Nanobody designs against an archaeal acetate-CoA ligase

The target was acetate-CoA ligase [ADP-forming] II subunit alpha from Archaea, possibly a single domain of it.

Target sequence: MNVAVIGASADRKKYGNKAVRAWIAAGHSVYPVNPKENEIEGIRCYKSISEIPVNVDVATLYLPPSAAVLALDQIAEKKVGLVYVNPGVESPELSAKGKTLKLRLINACSILAAGQDPEKL

Starting nanobody (VHH), numbered sequentially like the target: QVQLQESGGGLVQAGGSLRLSCAASGSISGSVEMGWYRQAPGKQRELVAAISSSGFTYYANSVKGRFTISRDNAANTVYLQMNSLKPEDTAVYYCNVLNIISPVGFRSYWGQGTQVTVSS

This is the structural model for those sequences.
């Protein structure tokens, strides 16, 4: 699958970095998104999900709640099939907007859902 | 079609311990993640701890080192051992089971919740 990691990080201690490495290890094509980075884990980093040149099957959010709410507009325009809302990203506003945009949001640890161990990443 | 039965909540003094249990009574074949969420009054529901089918775990920073999640695969039961409880741990705790049924398809099952109250 094509997986966008939105709020990806160059800091290997942060979950936004661990998620990039986890979804690669699970055998997916990973597209990190962070407007402040050109490259993460040796992979081109995009400024927005809109700049990813392929269909995106899964998006996984590692953003503060207010930034995640803003990101949903571009996620909906990209017609993403499934959106993981990781711990610390959740908000009532995010859930309500996701319903309005008819996005499939799932609250979960996406690293565990990818079959990877957060403690070894 | 999966029913979740939570138990083990109650009132405890700060510094005390509780153990939560969640037993699944239906088929959970394909389950990839089981866990505990909590919701305090006026706050957003948050993931506290999760465990994968392979035994890999996640803990919220606020509970790491104090809480331990485990699962009994034969009984389809997940446990949350809560030690060194603080008043800020007061919440309704919900059991969750996540089944991935296709690359972009899932089913998520929730218990009805159990109250944990930690007095100072």
């Amino acid at each position: 699958m094509n997986v966008a990691v939105i709020g990806a990080s160059a800091d290997r201690k942060k979950y936004g970095n661990k998620a990039v490495r986890a979804w690669i290890a699970a055998g997916h094509s990973v597209y990190p998104v962070n407007p402040k980075e050109n490259e993460i884990e040796g992979i081109r980093c995009y400024k927005s999900i809109s700049e990813i040149p392929v269909n995106v099957d899964v998006a996984t959010l590692y953003l503060p709640p207010s930034a995640a709410v803003l990101a949903l507009d571009q996620i909906a325009e990209k017609k993403v099939g499934l959106v993981y809302v990781n711990p610390g990203v959740e908000s009532p506003e995010l859930s309500a907007k996701g319903k309005t945009l008819k996005l499939r949001l799932i609250n979960a640890c996406s690293i565990l859902a990818a079959g990877q161990d957060p403690e070894k990443l | 079609q999966v029913q979740l039965q939570e138990s083990g909540g109650g009132l405890v003094q700060a510094g005390g311990s509780l153990r939560l249990s969640c037993a699944a009574s239906g088929s959970i074949s394909g389950s990839v993640e089981m866990g505990w969420y909590r919701q305090a009054p006026g706050k957003q529901r948050e993931l506290v701890a999760a465990i994968s089918s392979s035994g890999f775990t996640y803990y919220a920073n606020s509970v790491k080192g104090r809480f331990t999640i485990s699962r009994d695969n034969a009984a389809n039961t997940v446990y949350l051992q809560m030690n060194s409880l603080k008043p800020e741990d007061t919440a309704v705790y919900y059991c969750n089971v996540l089944n991935i049924i296709s690359p972009v398809g899932f089913r998520s099952y929730w218990g009805q919740g159990t109250q944990v109250t930690v007095s100072s």

All structures and binding outcomes here were model predictions, and none was measured.

The first design, F56H+F106N, appeared strongly detrimental to predicted binding. In the parent sequence, F56 in CDR2 lay against the target's G115, Q116 and D117 loop, and F106 in CDR3 against its L82 and I106. The variant could not be docked reliably. Making both side chains more polar probably weakened two separate patches at once.

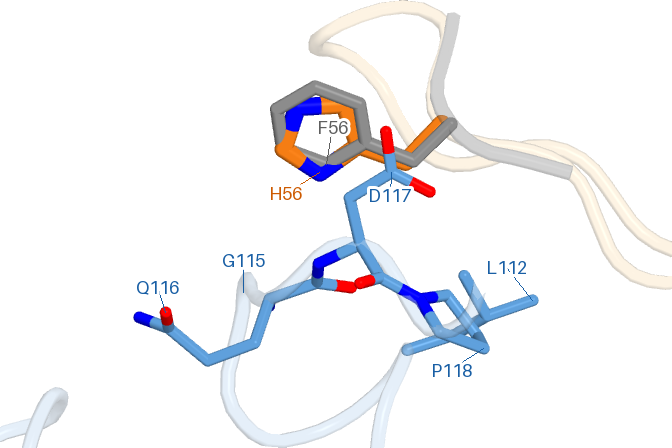
F56H beside target L112 and G115 to P118, with the old side chain in gray, the new one in orange and target residues in blue. Throughout, dashed lines are the polar contacts of just the one model drawn; only those that persist from model to model count as bonds in the text.

As a result of S31N+V104R, predicted affinity fell sharply. S31 in CDR1 had made no lasting contact, while V104 in CDR3 had hydrogen bonded through its backbone to the target's R104. No dependable complex emerged, and the old contacts did not show which edit was responsible.

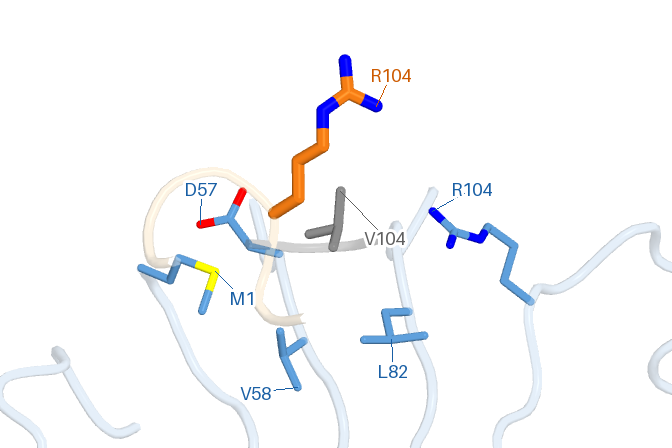
V104R near target M1, D57, V58, L82 and R104.

The F56H+Y58R mutant was expected to bind much less avidly than the parent sequence. Y58 in CDR2 had rested on the target's Y15, P87, C109 and L112, and the placement of the binder became uncertain. That largely nonpolar surface probably suited a ring better than a charged arginine, although F56H could also have contributed.

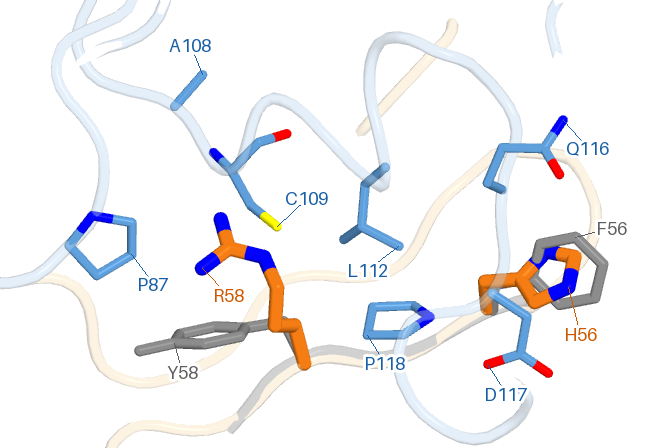
Y58R+F56H laid onto the parent pose, near target P87, C109, L112, Q116 and D117.

Predicted affinity for V104R+F106P was greatly improved. The binder's new R104 kept the backbone hydrogen bond to the target's R104. P106 gave up target I106 but stayed on L82 and added its own backbone bond to target R104. Elsewhere, framework Y37 gained a hydrogen bond to the target's A108 backbone, while Y58 lost touch with L112. Proline restricts the backbone and may have held CDR3 in a shape that fitted the target strand. Since V104R had also been in a poor design, proline was the likelier cause, though it was not tested alone. This became the parent sequence.

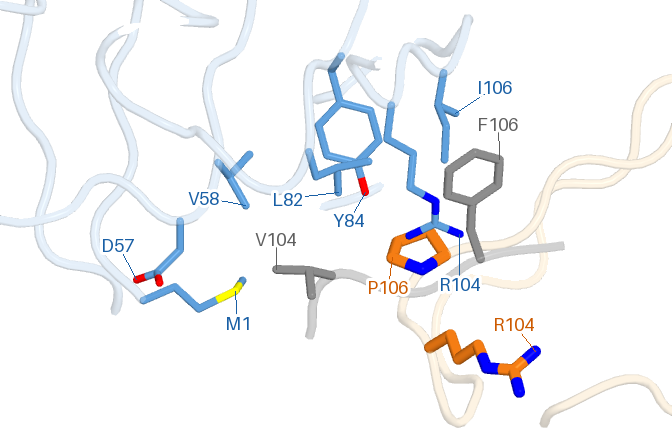
F106P+V104R near target L82, Y84, R104 and I106.

Y58G+R107W appeared very harmful to predicted binding, and the model found no trustworthy pose. Glycine removed the ring that had covered the target's Y15, P87 and C109, while R107 in CDR3 had only grazed target R104. The missing ring seemed the simpler explanation, but a bulky tryptophan could also have disturbed the loop.

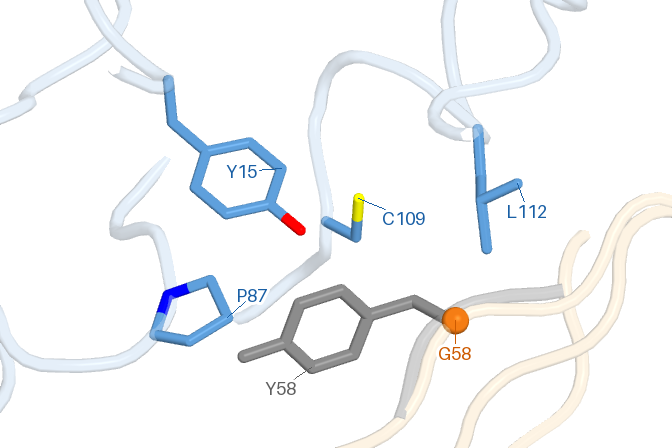
Y58G laid onto the parent pose, near target Y15, P87, C109 and L112.

With S52Y+R107K, computed affinity dropped steeply. S52 in CDR2 had sat against the target's L112, and the variant had no settled binding position. Lysine preserved the charge at a peripheral site, so the more plausible problem was a tyrosine too large for the space beside L112.

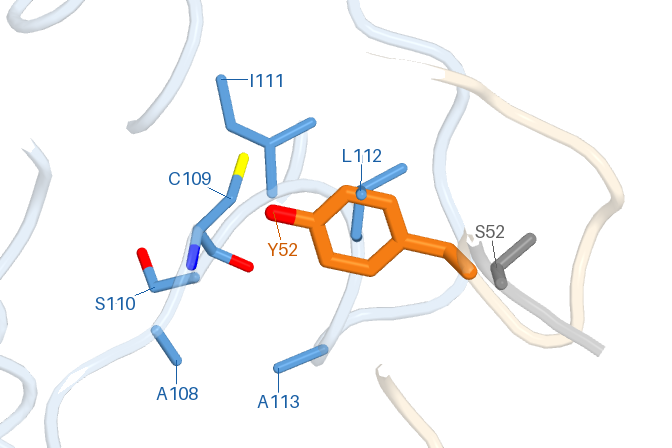
S52Y laid onto the parent pose, near target A108 to A113.

The A50S+R104L mutant was predicted to bind far less avidly than the parent sequence. A50 in CDR2 had brushed the target's L112, and serine brushed both C109 and L112. The binder's L104 lost the backbone bond to target R104 and hardly reached it. A hydroxyl beside nonpolar residues or a shift in CDR3 may have been costly, but these small changes did not clearly explain so large a loss.

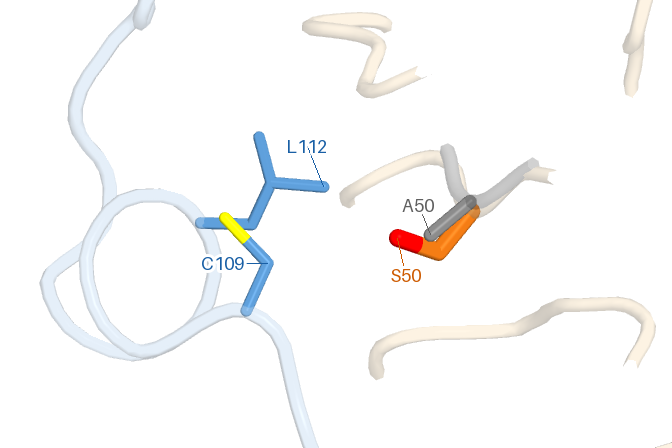
A50S near target C109 and L112.

Predicted affinity for E33L+I100L was improved. E33 in CDR1 had touched the target's A108 and L112 and hydrogen bonded to the backbone of C109 and A113. L33 gave up those bonds and simply nestled against L112 and A113. In CDR3, L100 contacted target A113 as isoleucine had. Burying a carboxylate is costly, so leucine may have suited this nonpolar patch better, although the two edits were not separated. Both were carried forward as the new parent sequence.

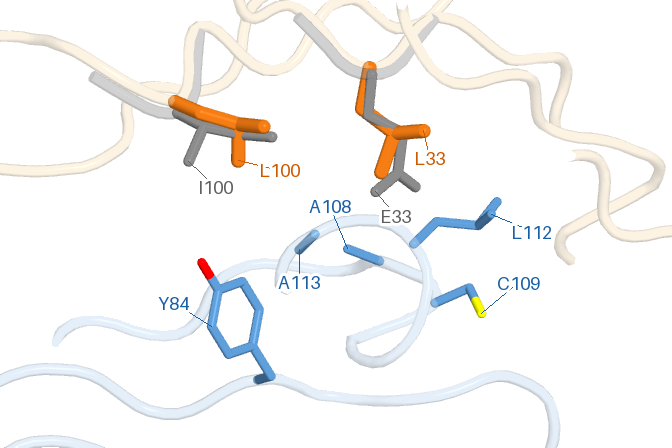
E33L+I100L near target Y84, A108, C109, L112 and A113.

F56R+G105Y appeared highly detrimental to modelled binding. R56 held no stable contact where phenylalanine had covered the target's G115 to D117, despite the negative charge on D117. Y105 in CDR3, like glycine, only skimmed target R104. The binder's R104 picked up target M1 and P106 picked up Y84, while L33 lost A113. The new contacts apparently could not make up for the loss of a flat ring against the loop.

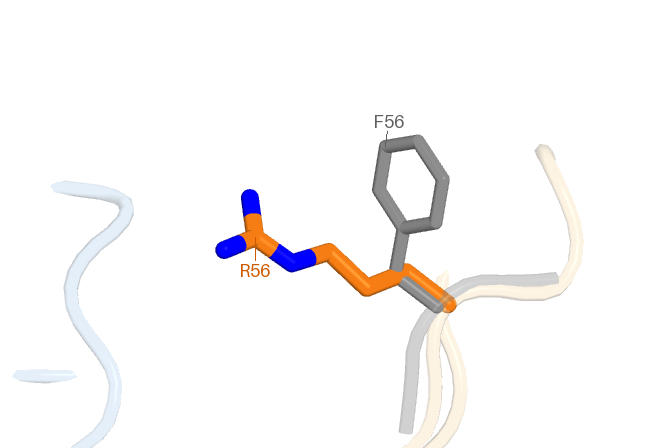
F56R, with the old binder laid onto the new pose and no target residue near enough to draw.

As a result of F56Y+P106F, expected affinity decreased greatly. Y56 kept the same contacts with the target's G115 to D117. F106 lay against target L82, R104 and I106 but lacked the backbone bond seen with proline, and Y37 lost its packing on N107 and its bond to A108. This undid gains that had arrived with F106P, suggesting that loop shape mattered more than side-chain size, though a cost from the Y56 hydroxyl was not excluded.

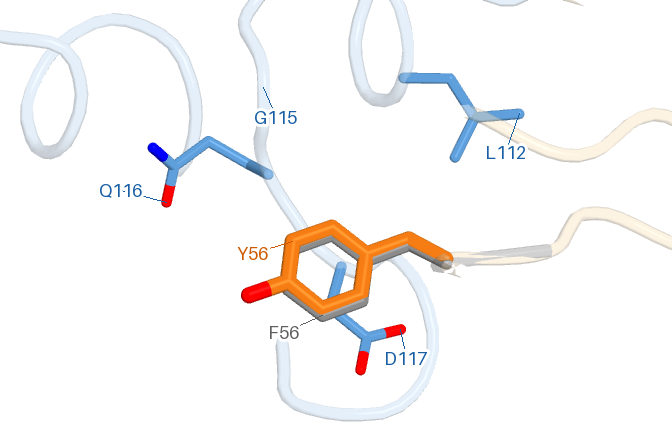
F56Y near target L112, G115, Q116 and D117.

The L98I+R104Y mutant was expected to bind about as well as the parent sequence, which was retained. I98 in CDR3 met the target's I106 just as leucine had. Y104 lost the backbone bond to target R104, and framework Q44 lost contact with S91. Neither arginine at binder position 104 nor its bond therefore seemed essential, which cast more suspicion on A50S in the earlier A50S+R104L design.

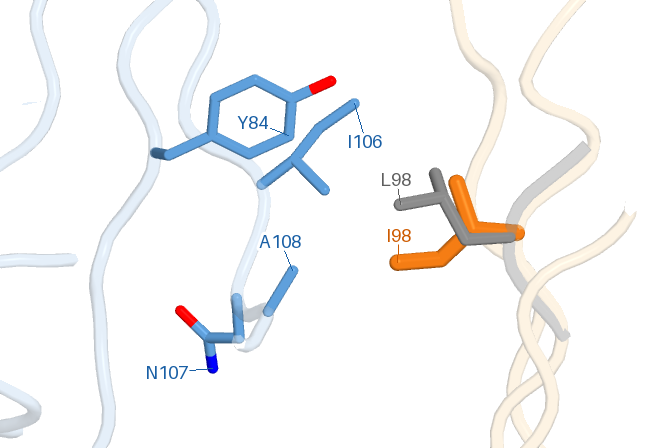
L98I near target Y84, I106, N107 and A108.

Predicted affinity for A50W+S52V was severely compromised. Both original residues were small and only lightly touched the target's L112, and the variant gave no credible pose. As with S52Y, added bulk probably crowded the target helix, so light contact here did not appear to mean spare room.

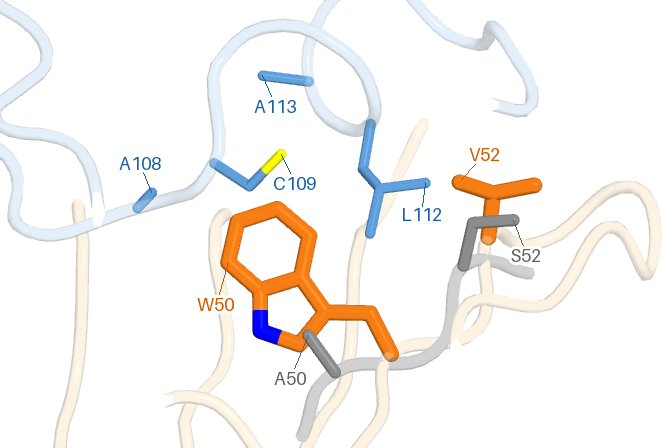
A50W+S52V near target A108, C109, L112 and A113.

G105K+R107S appeared inconsequential for predicted binding and was not kept. Both positions had been at the fringe of target R104, where S107 remained, while K105 made no persistent contact. The binder's P103 gained packing on target W23 and a backbone bond to Y84, and the binder's R104 traded its bond to target R104 for contact with M1. This part of CDR3 seemed able to rearrange at little net cost.

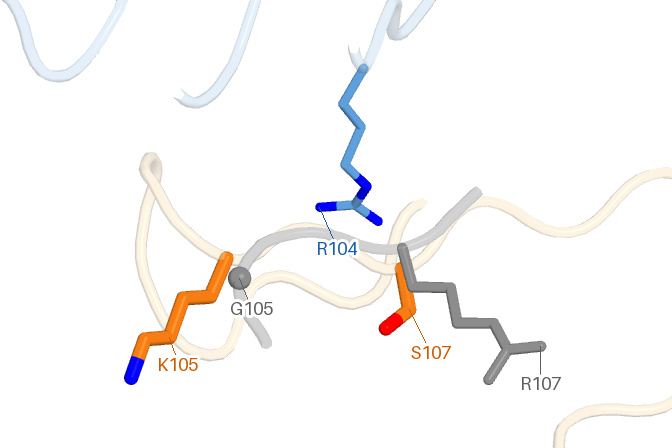
R107S+G105K near target R104.

With Y58D+L100P, predicted affinity declined sharply. D58 hydrogen bonded to the target's Y15 and touched C109, L112 and P118, but lost P87. P100 no longer reached target A113, Y37 lost its packing on N107 and its bond to A108, and the binder's R107 came close to the like-charged target R104. A charge on the nonpolar patch, a proline distorting CDR3, or both could have outweighed the new bond.

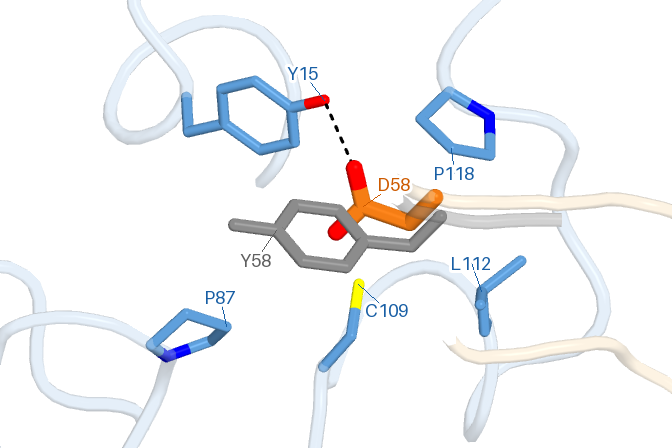
Y58D near target Y15, P87, C109, L112 and P118.

The T57I+L98R mutant was predicted to bind much less avidly than the parent sequence, and its pose was unresolved. T57 in CDR2 had only glancing contact with the target's L112 and P118, whereas L98 had leaned on I106. Since isoleucine had been tolerated at 98, a long, charged side chain against this hydrophobic residue was the likelier cause.

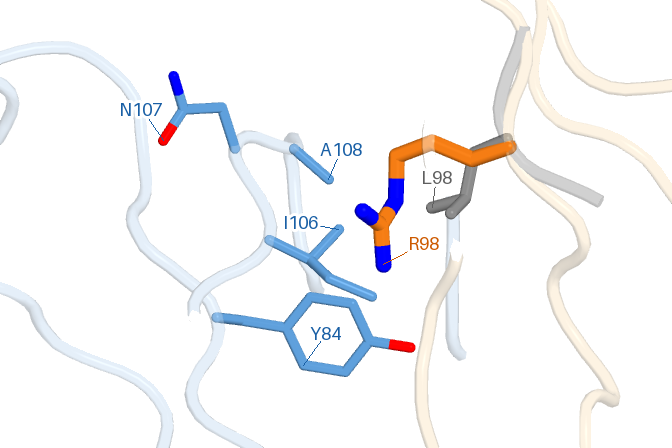
L98R laid onto the parent pose, near target Y84, I106, N107 and A108.

The best design overall was E33L+I100L+V104R+F106P, which had a confidently modelled interface and was predicted to bind far better than the starting nanobody.

Final sequence: QVQLQESGGGLVQAGGSLRLSCAASGSISGSVLMGWYRQAPGKQRELVAAISSSGFTYYANSVKGRFTISRDNAANTVYLQMNSLKPEDTAVYYCNVLNLISPRGPRSYWGQGTQVTVSS

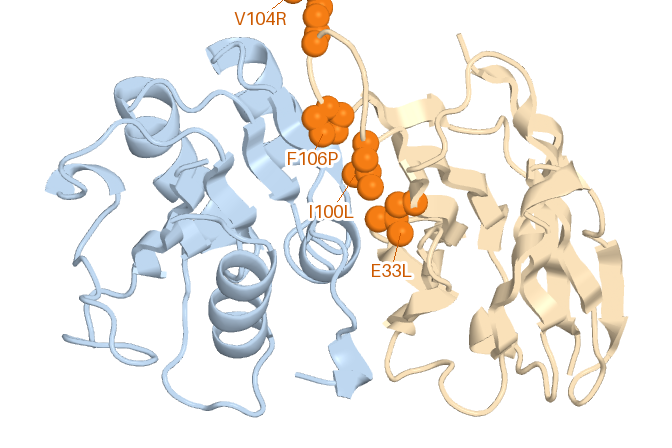
The final complex, with the target in pale blue, the binder in pale orange and side chains that differ from the start as orange spheres.

The predictions favored mostly nonpolar side chains across this face of the target, with the caveat that every edit was tested in a pair. Binder F56 covered target G115 to D117, and Y58 covered Y15, P87 and C109. Leucines at 33 and 100 suited the L112 and A113 patch, and leucine or isoleucine at 98 suited I106. Proline was favored at 106, against target L82 and R104. In the unedited framework, Y37 bonded to the backbone of target N107 and A108, L47 met P87, and Q44 met S91 and P92. Binder positions 104, 105 and 107 accepted some substitutions. The predictions argued against replacing F56 or Y58, adding bulk at 50 or 52, putting a charge at 98 and, less certainly, placing serine at 50 or proline at 100.